# Variants of a minibinder against a Bacteroidota ACT domain protein

The target is an amino acid-binding ACT domain protein from Bacteroidota.

Target sequence, possibly a single domain of the protein: MTIRQLSVFLENKTGHLNQILSVLAQNDINIIALTVADSSDYGILRAIVSDPEKALQALRAEQFTVRVHDIFSLEMDAAPGSMSKILDLFTAADICIEYVYAFSFGSKSILMVRTDKCDEAVKVIEQNKLKSISEADLK

Starting binder sequence: SNYGIIERPMTKTAKIALAEAKKAFKSFEKAVKGLNKKEIRKLGKKVKKELEKLKALVKQEEAKELIELYIDTVQKYIDQ

Backbone model:
């Protein structure tokens, strides 16, 4: 139901992001989606990658600080209001949306959702027949 | 195409805790440049304890995640 997101600590602006990207490239790891949260002094690089376990080990071996977080990955229609319709299902169930981001993959739009109450979020997804996207589907 | 990120607005408590955590970590990171291994371990353990207290004040997952990364990074300095 969830997929693995890398959350990599960004410490400063002196080539730190590029060093992270170079480690991934050297290990033949594709970046499927990438976003940066709060990059002034310190921030978080959030990445969906082709091989999360390999990426985690490679980054840690190069002394980067990194965690893996589980995140919901949902297919949505590329129509106006599709994102808000999905998010409303979670909020109607009293589930807090911590953050979301979206990207295009093939002909599909993919929504990443970090929530509280993960067990309740799974029930919302099942009850409303939302389409979960697996790591295999993203390759 | 790249969709923008949408984040939950931070509470006053989360903003305060994050500001204090950033201050503690930034001071630690600067201080370790002049410290030996024993001094880094002693200061790092103190800073980790402070960061754990600040993390405990925060209910928002995004704020916890950043404080957790600060903690892990302090631990890396301790382990060197």
């Amino acid at each position: 139901m969830t997929i693995r997101q890398l959350s990599v600590f960004l410490e400063n602006k002196t080539g730190h992001l590029n060093q992270i990207l170079s480690v991934l490239a050297q290990n033949d790891i594709n970046i499927i989606a990438l976003t940066v949260a709060d990059s002034s002094d310190y921030g978080i690089l959030r990445a969906i990658v082709s091989d999360p376990e390999k990426a985690l080990q490679a980054l840690r071996a190069e002394q980067f600080t990194v965690r893996v977080h589980d995140i919901f990955s949902l297919e949505m229609d590329a129509a106006p209001g599709s994102m808000s319709k999905i998010l409303d299902l979670f909020t109607a169930a009293d589930i807090c949306i911590e953050y979301v981001y979206a990207f295009s993959f093939g002909s599909k739009s993919i929504l990443m959702v970090r929530t509280d109450k993960c067990d309740e979020a799974v029930k919302v997804i099942e009850q409303n027949k939302l389409k979960s996207i697996s790591e295999a589907d993203l390759k | 195409s790249n969709y923008g990120i949408i984040e939950r607005p931070m509470t006053k408590t989360a903003k305060i805790a994050l500001a204090e955590a950033k201050k503690a970590f930034k001071s630690f990171e600067k201080a370790v440049k002049g410290l030996n291994k024993k001094e880094i371990r002693k200061l790092g353990k103190k800073v980790k304890k402070e960061l754990e207290k600040l993390k405990a004040l925060v209910k928002q997952e995004e704020a916890k995640e950043l404080i957790e990364l600060y903690i892990d990074t302090v631990q890396k300095y301790i382990d060197q």

All structures and outcomes are computed rather than measured, with effects on binding estimated from the interfaces of modelled complexes.

## 1. Arg8→Phe/Glu65→Tyr

In the starting binder, which is the first reference, loop residue Arg8 lies against target Cys96 and holds target Glu98 through a salt bridge and a backbone hydrogen bond. Binder Glu65, in helix 3, pairs with target Arg46 and Arg114 and touches His69.

Predicted binding is greatly reduced, and the candidate has no reliable placement on the target. Lost charge pairing or added aromatic bulk may be responsible, but neither swap can be singled out.

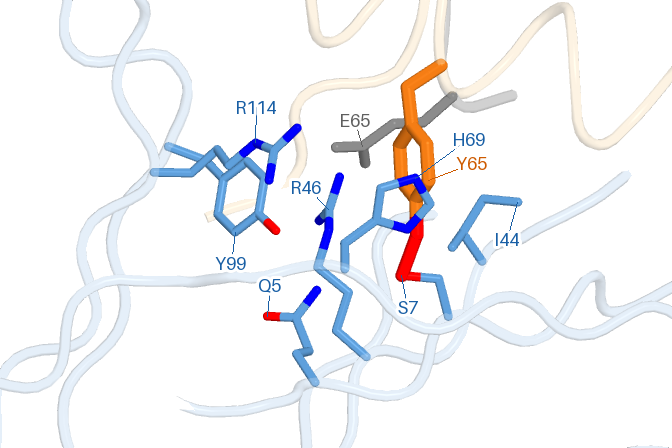
Glu65→Tyr, with the old side chain in gray, the new one in orange and target residues, including Arg46, His69 and Arg114, in blue. Dashes in these pictures mark polar contacts in a single prediction; the discussion ignores those that don't recur across predictions.

## 2. Glu62→Thr

Binder Glu62, in helix 3, forms a salt bridge with target Arg46. With threonine here, the candidate is predicted to bind better and becomes the reference.

Thr62 hydrogen-bonds to the same arginine. A small neutral side chain probably suits the site because it keeps a polar link without placing negative charge near target Glu98.

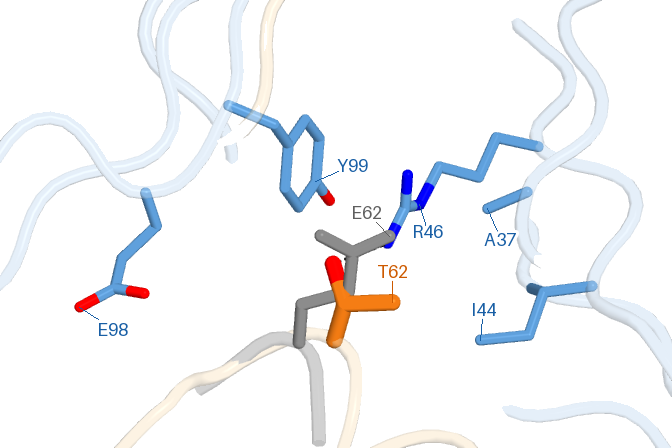
Glu62→Thr, shown with target Arg46, Glu98 and Tyr99.

## 3. Ile5→Leu/Glu29→Lys

Binder loop residue Ile5 touches target Thr35. Glu29, in binder helix 1, hydrogen-bonds to target Tyr42 and sits near the like-charged Glu11. Predicted binding is essentially unchanged, and neither swap is kept.

Leu5 rests against target Ala37, Tyr99 and Tyr101, while Lys29 gives up the hydrogen bond for a salt bridge to target Glu11. The gains and losses may cancel.

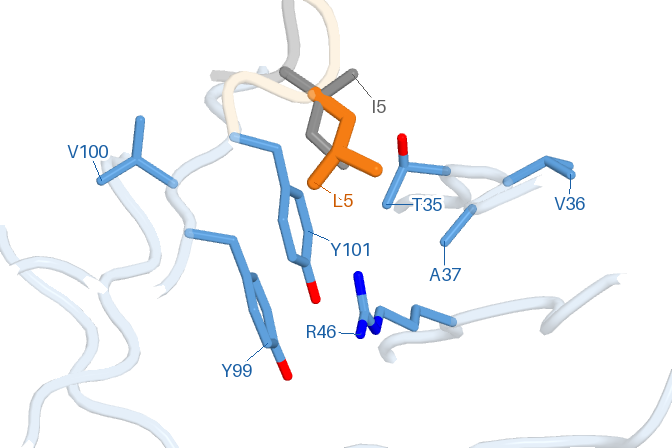
Ile5→Leu, with target Thr35, Ala37, Tyr99 and Tyr101.

## 4. Tyr3→Arg/Thr62→Ser

Tyr3, in the binder's N-terminal loop, contacts target Ala102, and binder Thr62 hydrogen-bonds to target Arg46. The candidate is predicted to bind about as well as the reference, which stays in place.

Arg3 only grazes target Thr35, and Ser62 hydrogen-bonds to target Glu98. The result is consistent with either small hydroxyl side chain serving at binder position 62.

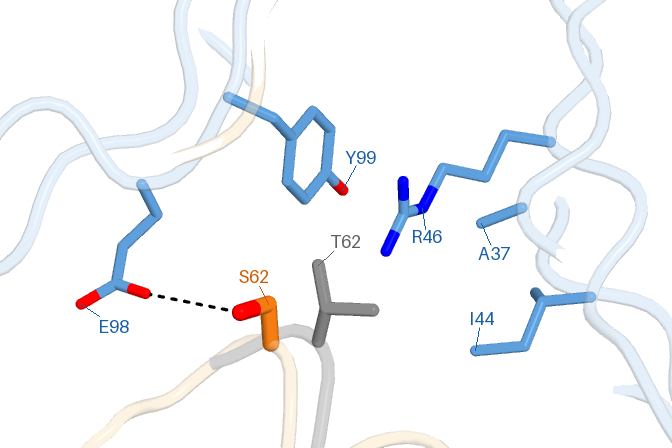
Thr62→Ser, with target Arg46, Glu98 and Tyr99.

## 5. Leu18→Lys

Leu18, in binder helix 1, has no consistent contact with the target. Lysine leaves predicted binding about the same and is not adopted from this candidate.

Lys18 forms a salt bridge with target Asp38, while the bridge between binder Glu65 and target Arg114 disappears. One change may offset the other.

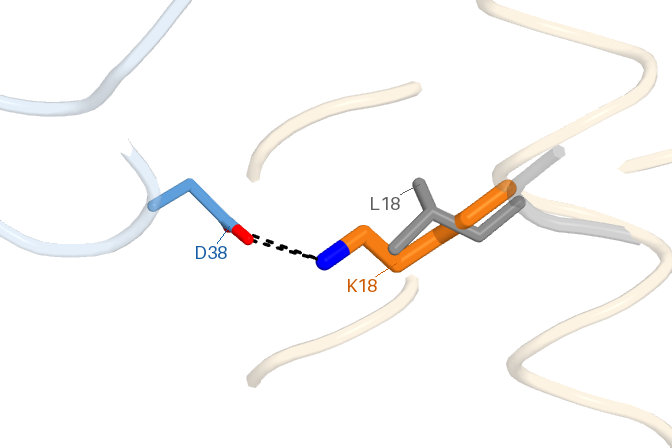
Leu18→Lys, with target Asp38.

## 6. Arg8→Asn/Leu69→Ser

Binder Arg8 engages target Cys96 and Glu98, while Leu69, in binder helix 3, lies against target Phe9, Ile44 and Thr65. The candidate is predicted to bind far worse and is set aside.

No dependable bound arrangement emerges. Serine is probably too small and polar to cover the hydrophobic patch under Leu69, and asparagine cannot form a salt bridge, but their separate effects are unknown.

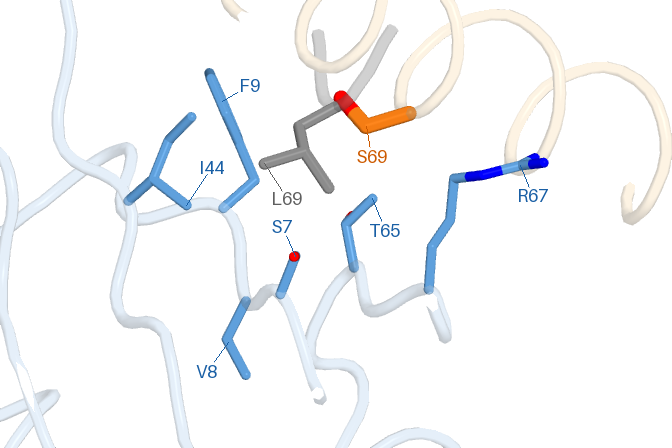
Leu69→Ser, with target Phe9, Ile44 and Thr65.

## 7. Tyr3→Phe

This swap removes the hydroxyl from binder Tyr3, which rests against target Ala102. There is no appreciable change in predicted binding, so tyrosine stays.

Phe3 keeps that contact and adds a hydrogen bond between its backbone and the alanine's. The hydroxyl appears dispensable.

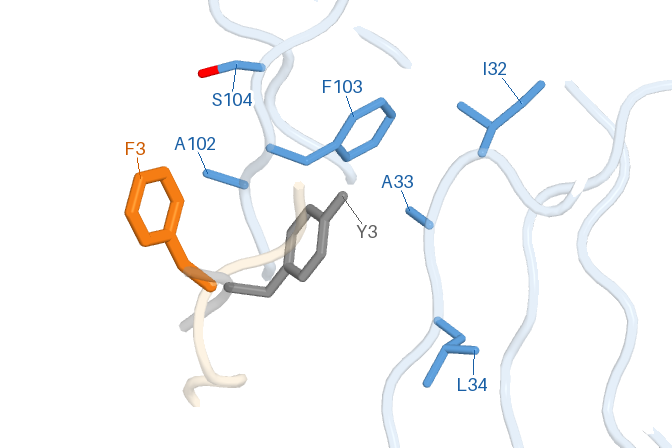
Tyr3→Phe, with target Leu34, Ala102 and Phe103.

## 8. Met10→Glu

Binder loop residue Met10 makes no lasting contact with the target. Predicted binding remains level with the reference, and the swap is dropped.

Glu10 likewise finds no partner, which probably explains the tolerance. A hydrogen bond from the backbone of binder Glu61 to target Glu98 is lost at no evident cost.

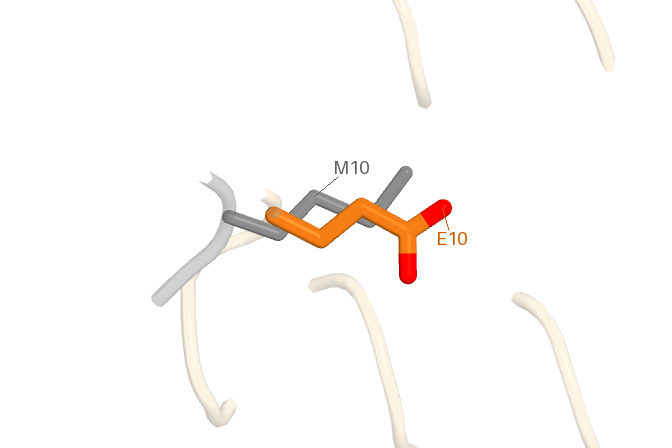
Met10→Glu, with no target residue near enough to be drawn.

## 9. Glu65→Lys

In the reference, binder Glu65 forms salt bridges with target Arg46 and Arg114, touches His69 and hydrogen-bonds to Tyr99. Lysine sharply reduces predicted binding, and the reference is retained.

The candidate cannot be placed on the target with confidence. Lysine is probably a poor substitute in this polar network, although the swap does not separate the effect of charge from those of shape and hydrogen bonding.

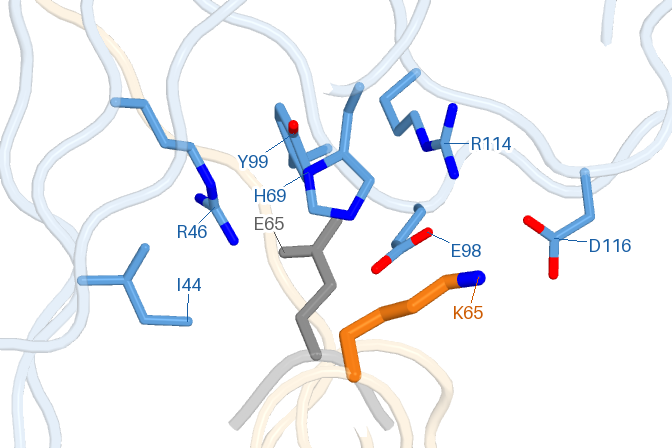
Glu65→Lys, with target Arg46, His69, Tyr99 and Arg114.

## 10. Phe25→Ser/Glu65→Asn

Phe25, in binder helix 1, sits against target Phe9 and Tyr42, and binder Glu65 pairs with target Arg46 and Arg114. Predicted binding is much reduced, and both swaps are discarded.

Ser25 no longer engages the target. Asn65 touches target Ile44 and hydrogen-bonds to Arg46 and His69, but forms no salt bridge. Binder Glu29 also loses its hydrogen bond to target Tyr42. Both the missing aromatic contact and the missing charge pairing could contribute.

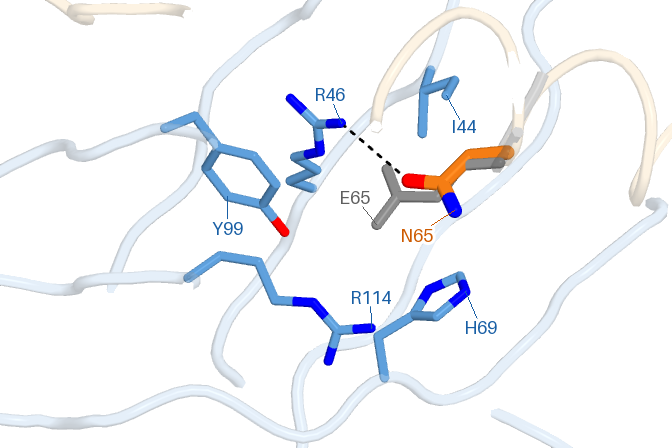
Glu65→Asn, with target Ile44, Arg46, His69 and Arg114.

## 11. Lys76→Tyr

Lys76, late in binder helix 3, hydrogen-bonds to target Thr65 and the backbone of target Gln63. The tyrosine candidate is predicted to bind about equally well and does not replace the reference.

Tyr76 meets target Arg60, and the binder shifts. Binder Met10 and Lys15 now touch target Tyr42 and Asp41, respectively, while binder Lys22 releases both. The new contacts seem to compensate for the old.

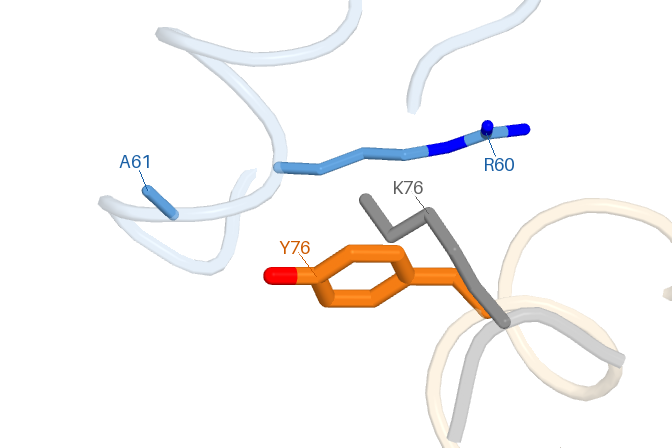
Lys76→Tyr, with the old binder superimposed on the new pose and target Arg60 and Ala61 drawn.

## 12. Glu68→Trp

Glu68, in binder helix 3, lies along target Arg67 and forms a salt bridge with it. Predicted binding is reduced with tryptophan, so glutamate stays.

Trp68 touches target Arg67 and His69 but cannot pair with the arginine's charge. At this site, charge complementarity appears to be worth more than a broad ring.

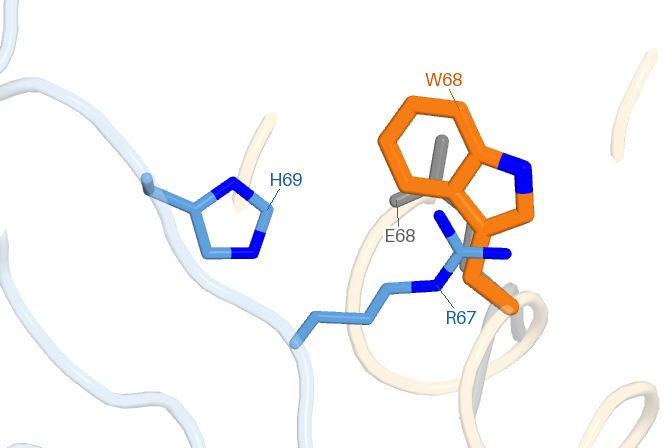
Glu68→Trp, with target Arg67 and His69.

## 13. Leu66→Val/Asp72→Tyr

Both positions are in binder helix 3. Leu66 contacts target Phe9 and Ile44, and Asp72 touches target Thr65 and pairs with Arg67. The candidate is predicted to bind much worse and is not carried forward.

Val66 meets target Tyr42 and Ile44 but misses Phe9, as binder Phe25 now does too. Tyr72 stays against target Thr65 without the salt bridge. Poorer coverage of target Phe9 and the lost charge pair are both plausible causes.

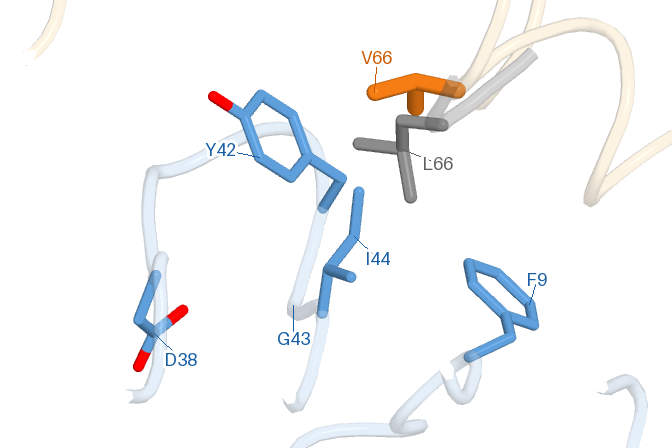
Leu66→Val, with target Phe9, Tyr42 and Ile44.

## 14. Leu18→Lys/Tyr70→Met

Binder Leu18 has no regular target partner, whereas Tyr70, in binder helix 3, lies against target Phe9 and Tyr42. Together the swaps improve predicted binding, and this candidate becomes the reference.

Lys18 forms a salt bridge with target Asp38, and Met70 keeps the tyrosine's aromatic partners. Binder Gln60 and Thr62 gain hydrogen bonds to target Glu98, while binder Lys22 leaves target Asp41. Because Leu18→Lys alone makes little difference in candidate 5, the gain probably depends on Met70, alone or with Lys18. Its flexible side chain may fit the rings more easily.

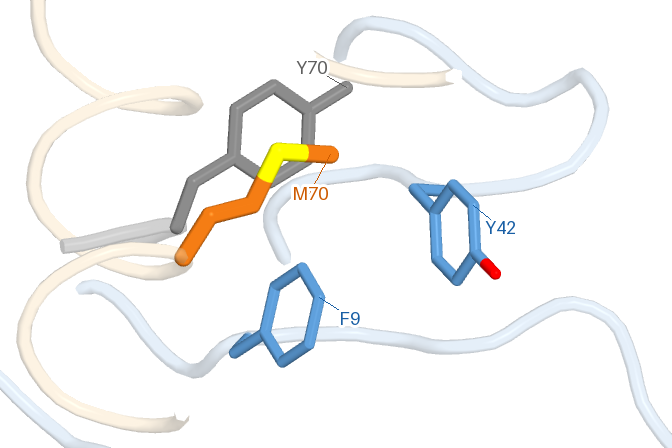
Tyr70→Met, with target Phe9 and Tyr42.

## 15. Arg8→Tyr

Binder Arg8 touches target Cys96 and holds Glu98 by both charge and backbone. Swapping it alone for tyrosine reduces predicted binding, and arginine is kept.

Tyr8 preserves the backbone hydrogen bond and contacts target Ile97 and Glu98, but loses the salt bridge and the contact with target Cys96. A flexible, positive side chain probably suits this acidic spot better than a ring does.

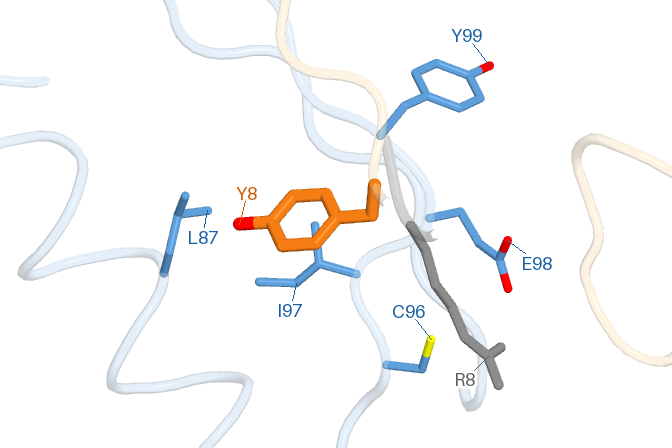
Arg8→Tyr, with target Cys96, Ile97 and Glu98.

## 16. Arg8→Lys/Glu65→Arg

Binder Arg8 pairs with target Glu98, and binder Glu65 with target Arg46 and Arg114. With both replaced, predicted binding is roughly unchanged, and the reference stands.

Lys8 keeps the backbone hydrogen bond and the contacts with target Cys96 and Glu98, though not the salt bridge. Arg65 rests on target His69, close to the like-charged Arg114. Binder Glu61 gains contacts with target Glu98, Tyr99 and Arg114, which may compensate. The contacts do not fully explain the contrast with candidate 9, but in this background an acid at binder position 65 is not essential.

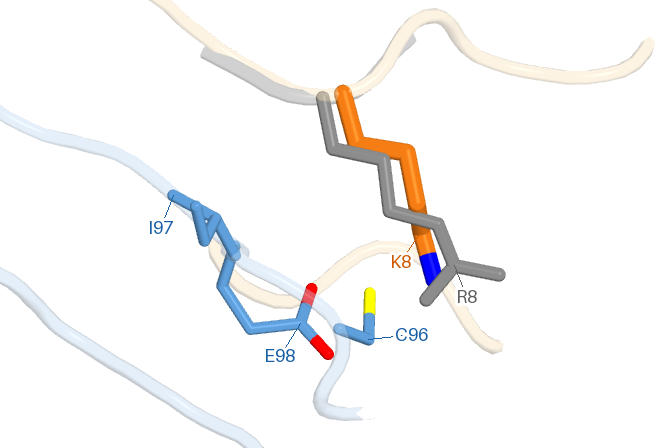
Arg8→Lys, with target Cys96, Ile97 and Glu98.

## 17. Ala14→Asp

Ala14, in binder helix 1, makes no persistent contact with the target. The aspartate candidate is predicted to bind better and takes over as the reference.

Asp14 has no target partner either. Elsewhere, binder Asn2 gains a hydrogen bond to the backbone of target Leu34, binder Glu61 replaces Gln60 against target Glu98, and binder Glu7 loses its salt bridge to target Arg46. The effect may be indirect, as these mixed changes do not explain it.

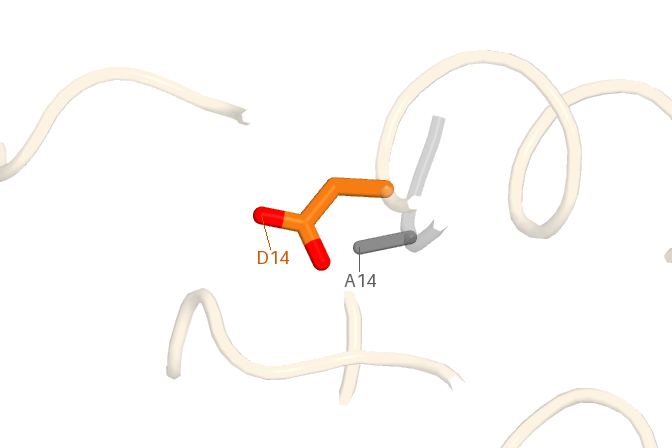
Ala14→Asp, with no target residue close enough to appear.

## 18. Asn2→Val

Binder loop residue Asn2 hydrogen-bonds to the backbone of target Leu34. Valine makes little difference to predicted binding and is not retained.

Val2 nestles against target Leu34 and Tyr101, so nonpolar contact apparently makes up for the lost hydrogen bond.

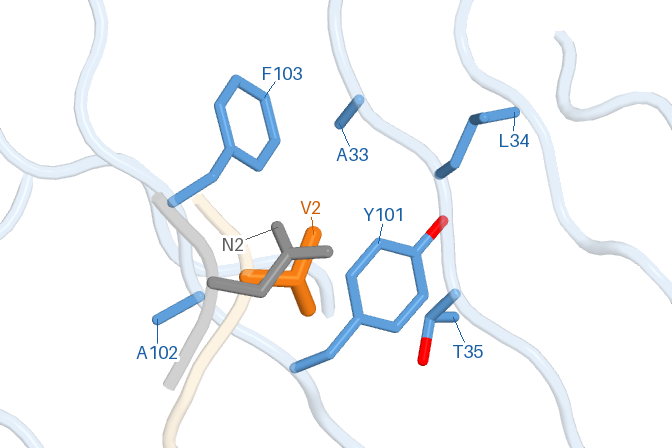
Asn2→Val, with target Leu34 and Tyr101.

## 19. Gln60→Tyr/Thr73→Glu

Binder loop residue Gln60 only brushes target Glu98. Thr73, in binder helix 3, touches target Phe9 and hydrogen-bonds to Thr65. The candidate is predicted to bind worse, and neither swap is adopted.

Tyr60 has no stable partner. Glu73 keeps the threonine's contacts but brings negative charge close to target Glu11. That repulsion is a plausible cause, although the swaps are not tested separately.

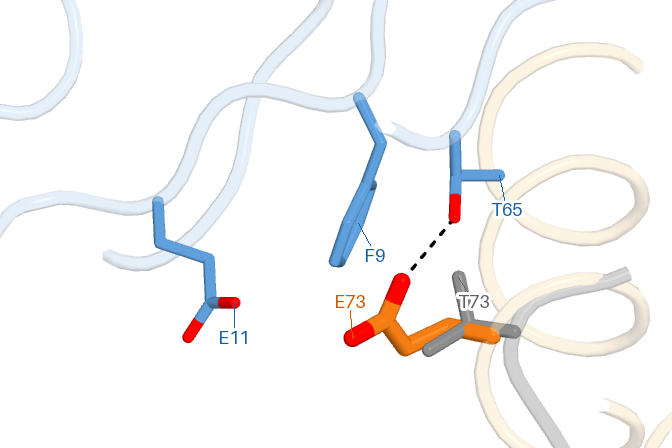
Thr73→Glu, with target Phe9, Glu11 and Thr65.

## Final design and target preferences

The best design overall is candidate 17, which carries Ala14→Asp/Leu18→Lys/Glu62→Thr/Tyr70→Met. It is predicted to bind far better than the starting binder, and its interface is modelled with confidence.

Final binder sequence: SNYGIIERPMTKTDKIAKAEAKKAFKSFEKAVKGLNKKEIRKLGKKVKKELEKLKALVKQETAKELIELMIDTVQKYIDQ

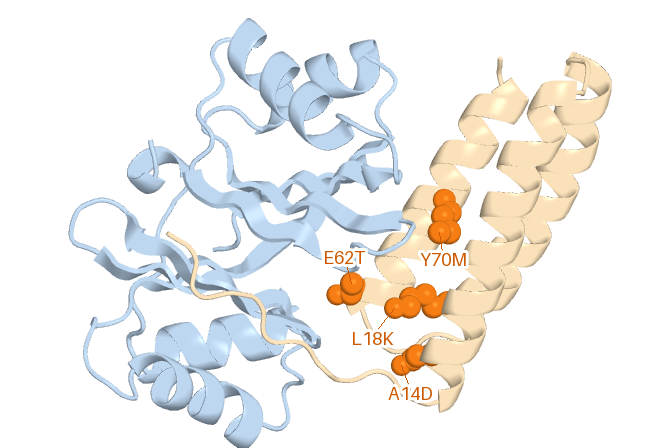
The whole final complex, with the target in pale blue, the binder in pale orange and side chains that differ from the start as orange spheres.

The predictions favor a hydrophobic center, with binder Phe25, Leu66, Leu69 and Met70 covering target Phe9, Tyr42 and Ile44. Every candidate that shortens binder residue 25, 66 or 69 is predicted to bind far worse, though each also carries another swap. Alongside this center, binder Ser1, Tyr3, Ile6 and Arg8 form backbone hydrogen bonds along the target strand from Glu98 to Ser104. Binder positions 2, 3 and 5 tolerate the swaps tried, whereas position 8 appears to prefer a long, positive side chain.

Around the center, the predictions favor acids at binder positions 68 and 72, facing target Arg67, and a small hydroxyl residue at 62, near target Arg46. Glutamate is the safest choice at binder position 65, where arginine is tolerated in combination with Lys8. Binder Lys18 pairs with target Asp38 but accompanies a gain only alongside Met70, and Asp14 helps without direct contact.

The swaps to avoid in the binder are lysine at 65, aromatic rings in place of the charged residues at 8 and 68, smaller side chains in the hydrophobic center and, more tentatively, an acid at 73 beside target Glu11.